# Substitutions in an antibody Fv against a Rieske domain

The target is a Rieske (2Fe-2S) iron-sulfur domain protein from Deinococci.

Target sequence: MTENLIDVGAASDFPDNTMHPLELAGRSVLLVHQGGRFYALENRCTHKAYPLHTGELLEGAVKCEWHGAKFNLETGKPTLPAVKKVRLYDVRVQDGRVLVAIQEA

Starting Fv, numbered sequentially along each chain: VH: EVQLVQSGAEVKKPGSSVKVSCKASGGTFEGDARSWVRQAPGQGLEWMGVILLIYGTRNYAQKFQGRVTITADESTSTAYMELSSLRSEDTAVYYCARMEDPIDDSFSWGQGTLVTVSS VL: NFMLTQPHSVSESPGKTVTISCTRSSGSFDPKDGQWYQQRPGSAPTTVIYEGKKAGSGVPDRFSGSIDSSSNSASLTISGLKTEDEADYYCQSWDSSDGHWVFGGGTKLTVL

Backbone model:
Amino acid sequence: MTENLIDVGAASDFPDNTMHPLELAGRSVLLVHQGGRFYALENRCTHKAYPLHTGELLEGAVKCEWHGAKFNLETGKPTLPAVKKVRLYDVRVQDGRVLVAIQEA
Amino acid sequence: EVQLVQSGAEVKKPGSSVKVSCKASGGTFEGDARSWVRQAPGQGLEWMGVILLIYGTRNYAQKFQGRVTITADESTSTAYMELSSLRSEDTAVYYCARMEDPIDDSFSWGQGTLVTVSS
Amino acid sequence: NFMLTQPHSVSESPGKTVTISCTRSSGSFDPKDGQWYQQRPGSAPTTVIYEGKKAGSGVPDRFSGSIDSSSNSASLTISGLKTEDEADYYCQSWDSSDGHWVFGGGTKLTVL
């Protein structure tokens, strides 16, 4: 498996407690900065494929706007009505830059 | 095509507990949300709670909070519902249901288990 | 947190059309949300409508669902009514605030 590290910008460009939709290597990714940590998840609710960036950032989770499914930022685990976790991507901060790991098949 | 088979009917005394099983056949465990719904004689359907089998996530209707416990055995694709401190008004048919989301957002139902609570 | 209100009973003659209502007490019905279940005596429920208007597997075309946002209600319509349609019918919707499924009180359909 090939891992592509993608530089998405300076860490200072992403304020704490914000969400940022990104297009990375053909994938719709949601970058989240919360509590001094970065998370990256697929920007698509597993219930009905609704974009997650239009939803609400909660403590430790993103809530889908449409039917209220929540996804844990650390594990991707859902709440109803979603029944499948959302994909997560590794995020690294190096030299003040945010890097997102996208795996190619 | 997933079939849900529940344990058999039970007769219980007030104050006791009942544990009903629900085994899925022909499906996968991933994405499996198993709900429990009951129906008292002559009454409507009442949602009790759910478990996401692979994740262990549970949610219970407020009315049953503190009396219901929903568990699962992943190795057998079996969910369990235990209701404690039984009363006569808990006499009902207890259904398990599997949500078939994301395909069609509807319940696929087990055959039901009659639980009779009498002294 | 809301309730779904259905008429307790409806009746109609074979060959006619009947509509069963389901009114949501608070929050809006999503046009692509809600299920209808048919339950014959002694049997488990089966899906007749899902996602507001999609027919369940094997369900005749004479069953249809709709949402009316002005009355905040879902409707199940059965045309060409047959005696085998005599059953209890339940609507269902999702409560996103509490994370619960909610059922309507049920409607007994009698075919006379």

All structures and binding effects described here are computed, not measured.

## Step 1. Heavy Y55M + P102G

Heavy Y55 rests against target K77, P78 and K85 and hydrogen-bonds to the K85 backbone, while heavy P102 grazes target H47. The change seems to hurt predicted binding, and the starting Fv remains the working design. No reliable pose emerges to explain the loss.

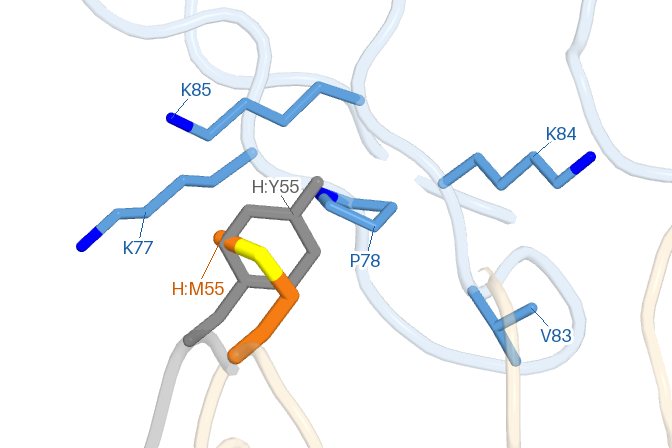
Heavy Y55M, with the old side chain gray, the new one orange, and target residues including K77, P78 and K85 blue. Each close-up shows one of several predicted models, with close polar atoms joined by dashes; the description keeps to bonds found in a majority of the models.

## Step 2. Heavy G31E

Heavy G31 only brushes target V83 and K84. The variant is predicted to bind more tightly and becomes the working design. The glutamate lies against target K84 and hydrogen-bonds to the K85 backbone, and heavy P102 also meets that lysine. A long acidic side chain plausibly suits this basic loop, which glycine scarcely reaches.

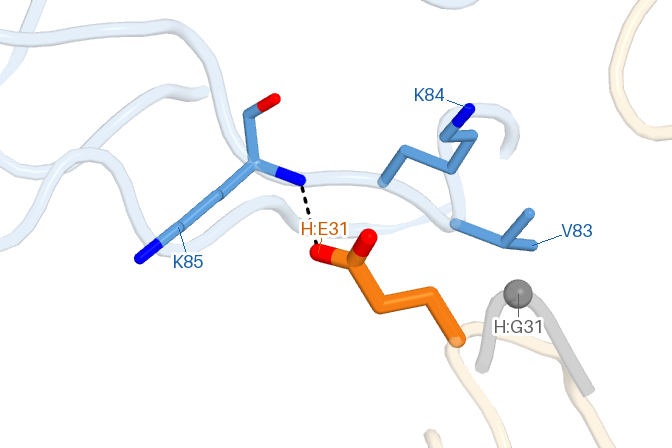
Heavy G31E beside target V83, K84 and K85.

## Step 3. Heavy D32G + T57R

Heavy D32 and T57 lightly touch target V83 and P78, respectively. The prediction reads as a large loss in affinity, so neither substitution is kept. Without a dependable pose, the cause stays open.

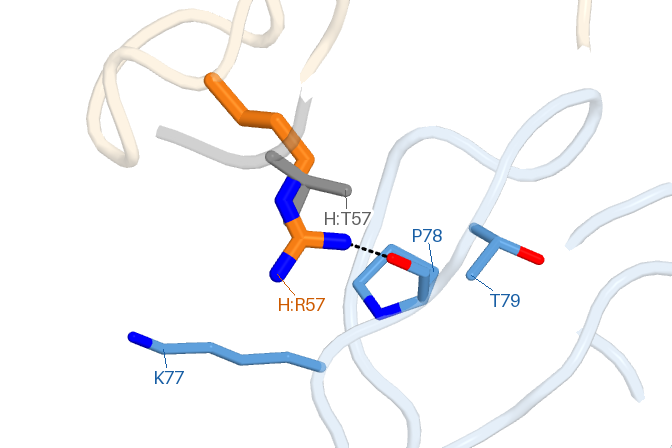
Heavy T57R near target K77, P78 and T79.

## Step 4. Heavy P102M + D105T

Heavy P102 contacts target V83 and K84; heavy D105 hydrogen-bonds to target H47 and forms a salt bridge with K48. With this pair, modelled binding is essentially unaffected, and the working design stands.

Methionine keeps only the V83 contact, threonine disengages, and heavy I103 loses its backbone bond to target K48. However, heavy D101 takes over the salt bridge and heavy E100 reaches target L80 and V83, which may compensate.

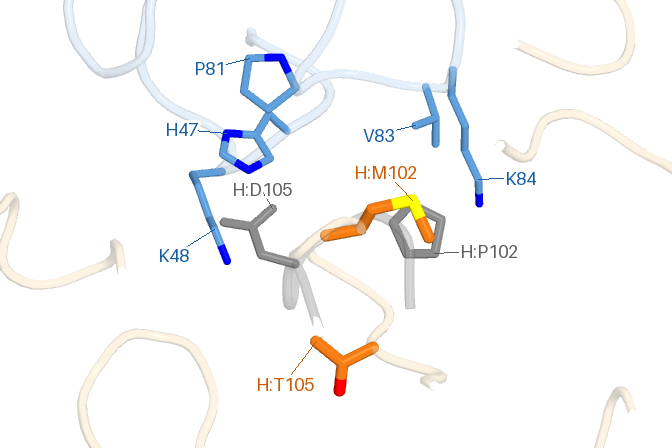
Heavy P102M + D105T with target H47, K48, V83 and K84.

## Step 5. Light K32D + G99Q

Light K32 hydrogen-bonds through its backbone to target K48, and light G99 has no lasting contact. The change seems to help predicted binding, and both substitutions carry forward.

Aspartate keeps the backbone bond and adds a hydrogen bond to target Y50, while glutamine bonds to the target L80 backbone. Light D33 loses contact with target H67. Either new bond could contribute, as could removing a positive charge near target K48.

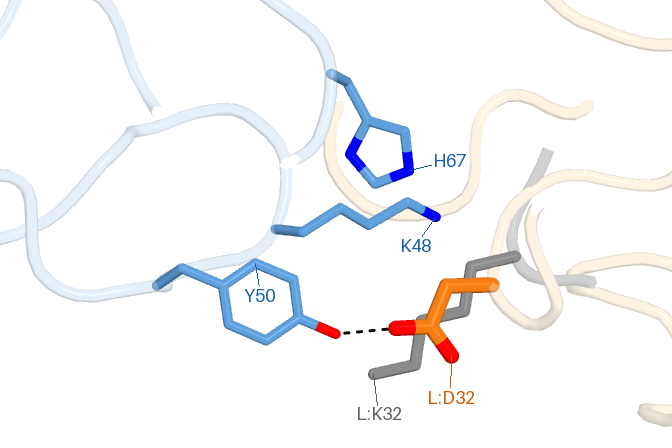
Light K32D with target K48, Y50 and H67.

## Step 6. Heavy N59T + I103L

Heavy N59 grazes target L80, and heavy I103 meets target K48 through packing and a backbone hydrogen bond. The variant is expected to bind about as tightly as the working design and is set aside. Threonine makes no stable contact, and leucine only skims target R44, T46, H47 and K48, suggesting that the lost interactions matter little.

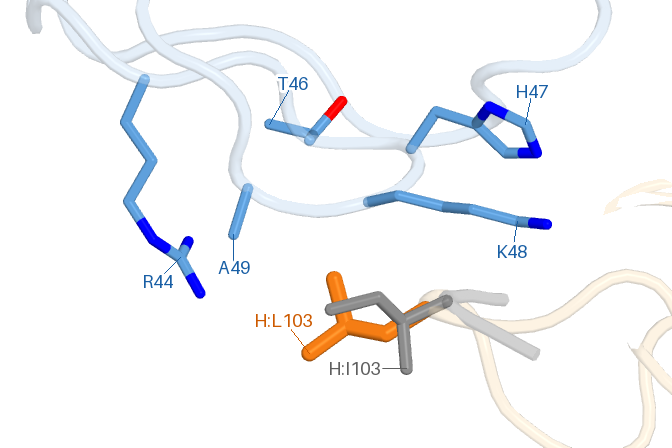
Heavy I103L near target R44, T46, H47 and K48.

## Step 7. Light D30N

Light D30 touches and hydrogen-bonds to target H67. The computed verdict is probably no real difference, so aspartate stays. Asparagine still touches that histidine but bonds to the target W66 backbone, while light D32 and S96 gain bonds to target H67. Extra hydrogen bonds need not pay, perhaps because they replace bonds to water.

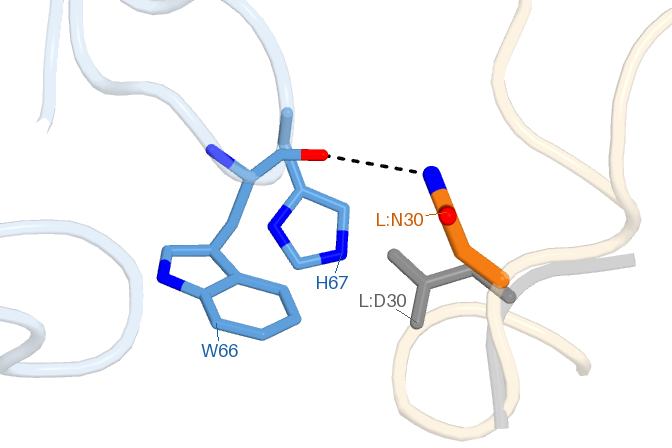
Light D30N beside target W66 and H67.

## Step 8. Heavy Y55N + light W94L

Heavy Y55 now rests on target K77 and P78. Light W94 covers target H67, L80 and P81 and bonds to the H67 backbone. With these substitutions, predicted binding improves greatly, and both enter the working design.

The pose shifts. Asparagine only grazes target P78, leucine retains target H67 and P81, and heavy I54 settles against target K77, P78 and K85. Heavy D105 releases target H47 and K48. Smaller side chains may let the Fv seat better, though neither substitution can be credited alone.

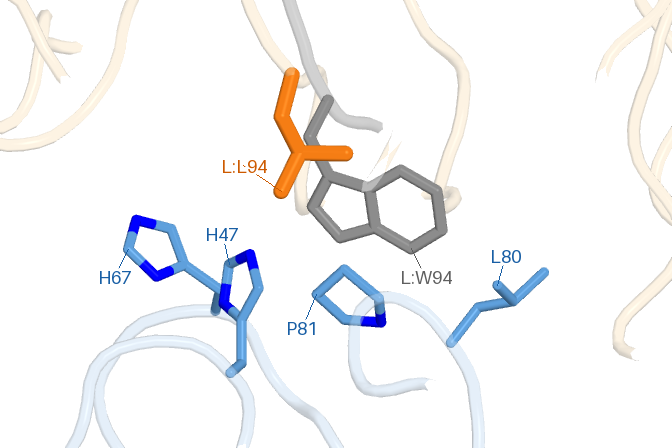
Light W94L among target H47, H67, L80 and P81.

## Step 9. Heavy L52V + light W101R

Heavy L52 nestles against target P78, T79, L80 and V83, and light W101 against target L80 and P81. The change seems to hurt predicted binding badly and is dropped. Valine reaches only target L80 and V83, arginine finds no steady partner, and heavy E31 loses its backbone bond to the target. Reduced nonpolar packing probably outweighs the contacts gained elsewhere.

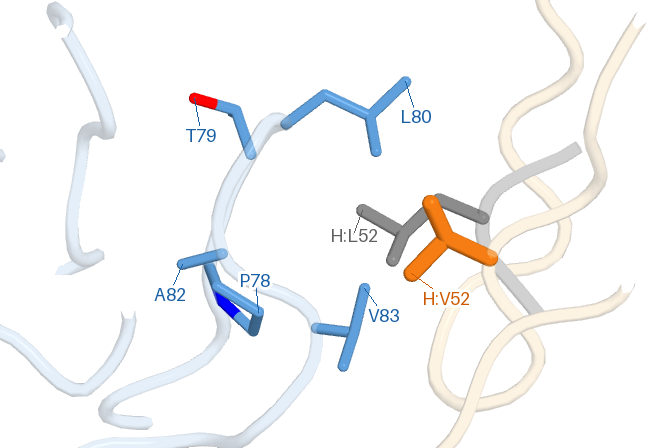
Heavy L52V with target P78, T79, L80 and V83.

## Step 10. Heavy L52W

Heavy L52, spanning target P78, T79, L80 and V83, is now replaced alone. The variant is predicted to bind far less tightly, so leucine stays. No trustworthy pose results; the indole may simply be too bulky for this site.

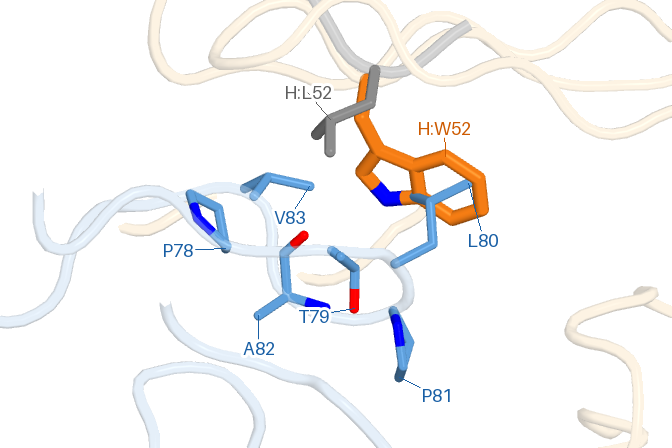
Heavy L52W laid onto the earlier design's pose, near target P78, T79, L80 and V83.

## Step 11. Light D30N

In the shifted pose, light D30 leans on target H67 without a hydrogen bond. The prediction again reads as no real difference, and the working design stands. Asparagine only brushes the histidine, and light W101 loses target L80. The charge at light 30 appears unimportant in either pose.

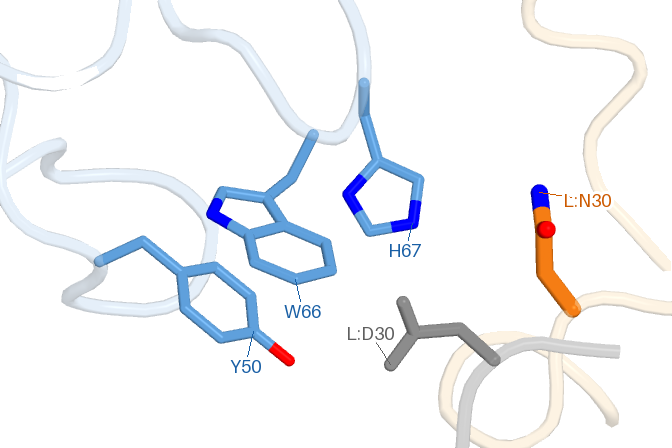
Light D30N near target Y50, W66 and H67.

## Step 12. Heavy E31D + L52I

Heavy E31 holds target K84 and the K85 backbone, while heavy L52 spans target P78, T79, L80 and V83. With this pair, modelled binding suffers severely, and neither is kept. Aspartate preserves the glutamate's contacts, but isoleucine misses target P78 and T79. This suggests that branching nearer the backbone fits poorly at heavy 52, although the effects are not separated.

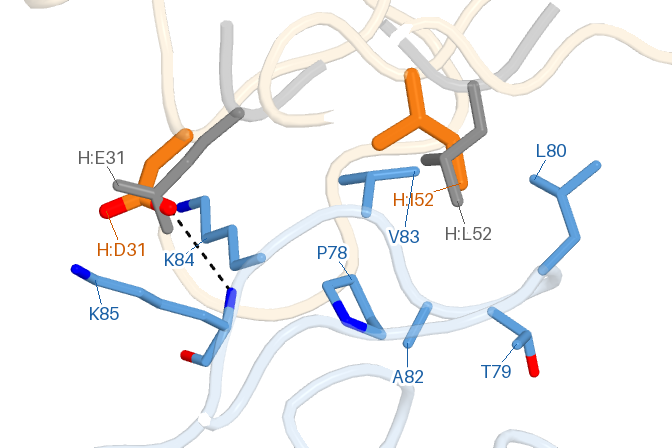
Heavy E31D + L52I with target P78, T79, L80, V83, K84 and K85.

## Step 13. Heavy E31W + D32V

Heavy E31 engages target K84 and K85, and heavy D32 skims target V83. The change seems to hurt predicted binding greatly and is discarded. Valine and other heavy residues close in on target V83, but tryptophan makes no lasting contact and heavy I54 loses target P78. The added packing apparently cannot replace what is lost.

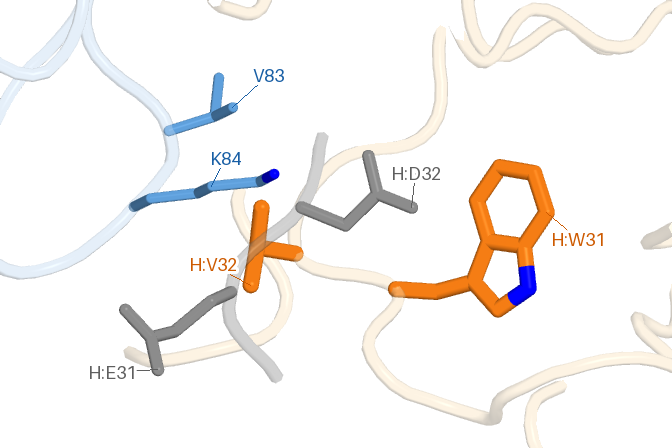
Heavy E31W + D32V near target V83 and K84, with the old binder laid onto the new pose.

## Step 14. Heavy D32Y + A33F

Both heavy residues lightly touch target V83, and the alanine also grazes target L80. The variant is computed to bind far less tightly than the working design, which is retained.

Phenylalanine presses on target V83, tyrosine finds no stable partner, and heavy D104 gains a salt bridge to target K84. Yet heavy E31 loses its bond to target K85, and light W101 leaves target L80. The added bulk may displace more useful contacts.

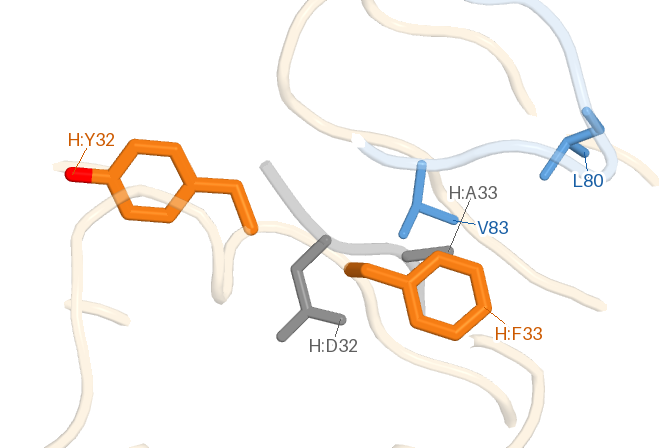
Heavy D32Y + A33F beside target L80 and V83.

## Step 15. Heavy L52P + light S96G

Heavy L52 covers target P78, T79, L80 and V83, and light S96 rests on target H67. The prediction points to a large loss in affinity, and the pair is dropped. Proline retains only target L80 and glycine scarcely reaches the histidine, though light P31 gains target W66. Lost packing at either substituted site could be responsible.

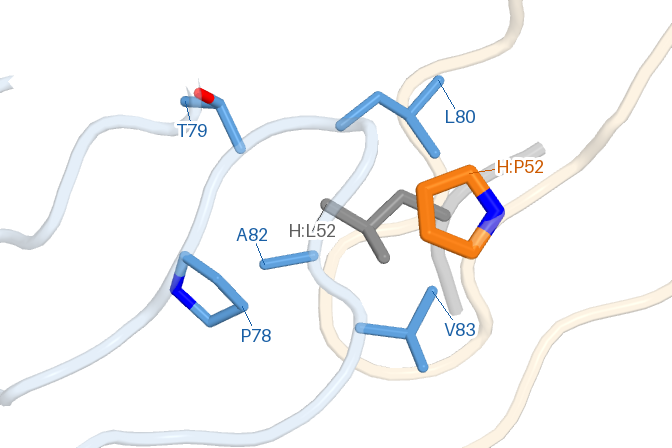
Heavy L52P with target P78, T79, L80 and V83.

## Step 16. Heavy L52E + D101S

Heavy L52 occupies the same patch, and heavy D101 lies against target H47. Here predicted binding suffers, so the working design stands. Glutamate keeps target P78, T79 and L80 and bonds to the L80 backbone, but misses V83. Serine disengages, and light Q99 loses target L80. Placing a charge on a largely nonpolar surface may add to the cost.

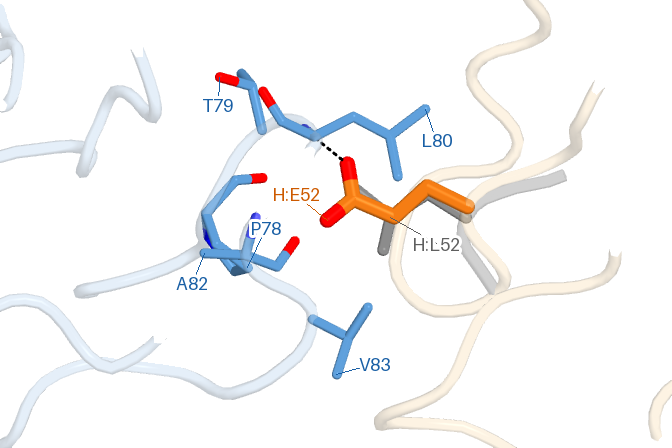
Heavy L52E with target P78, T79, L80 and V83.

## Step 17. Heavy L52S + E100D

Heavy L52 again starts against target P78, T79, L80 and V83, while heavy E100 grazes target P81. The change seems to hurt predicted binding severely and is not kept. Serine touches only target L80, and aspartate has no steady contact. Light Q99 and W101 both leave target L80, and light E51 loses packing against target K48, suggesting a broader loosening.

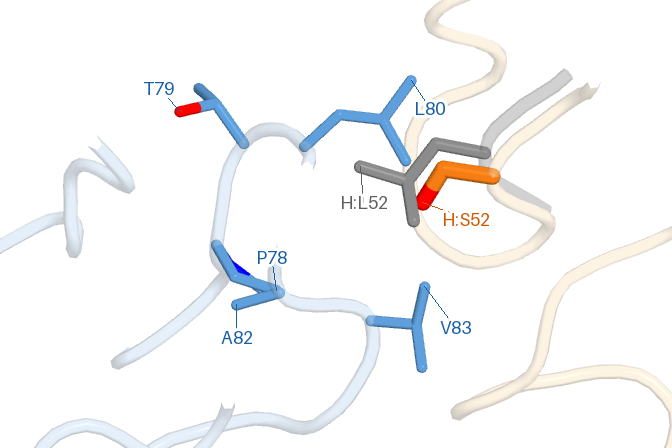
Heavy L52S with target P78, T79, L80 and V83.

## The resulting design and the target's preferences

The best design carries heavy G31E + Y55N and light K32D + W94L + G99Q. It is predicted to bind far better than the starting Fv, with moderate confidence in the modelled interface.

Final sequence: VH: EVQLVQSGAEVKKPGSSVKVSCKASGGTFEEDARSWVRQAPGQGLEWMGVILLINGTRNYAQKFQGRVTITADESTSTAYMELSSLRSEDTAVYYCARMEDPIDDSFSWGQGTLVTVSS VL: NFMLTQPHSVSESPGKTVTISCTRSSGSFDPDDGQWYQQRPGSAPTTVIYEGKKAGSGVPDRFSGSIDSSSNSASLTISGLKTEDEADYYCQSLDSSDQHWVFGGGTKLTVL

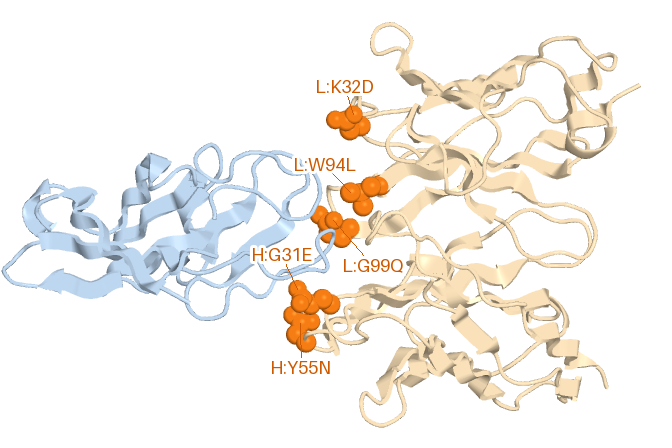
The final complex, with the target pale blue, the binder pale orange, and side chains that differ from the start as orange spheres.

The predictions favor well-fitted nonpolar side chains along the target loop from K77 to K85: heavy L52 against P78, T79, L80 and V83, heavy I54 against K77, P78 and K85, and light W101 against L80 and P81. They also prefer heavy N55 and light L94, taken together, to the original aromatics.

Around this core, they favor polar residues that reach the target's backbone and lysines. Heavy E31 engages target K84 and K85, and light E51 forms a salt bridge with target K48. Light Q99, introduced with light D32, ends up bonding to the target H67 backbone and touching L80. Light D30, L94 and S96 also surround that histidine, while heavy D101 and I103 meet target H47 and K84, respectively.

The predictions argue most consistently against replacing heavy L52, although only tryptophan is tested alone. Paired substitutions also caution against aromatics at heavy 31 to 33 and arginine at light 101 or heavy 57. Extra contacts alone do not promise tighter predicted binding, especially when they displace those of heavy E31 or the nonpolar core.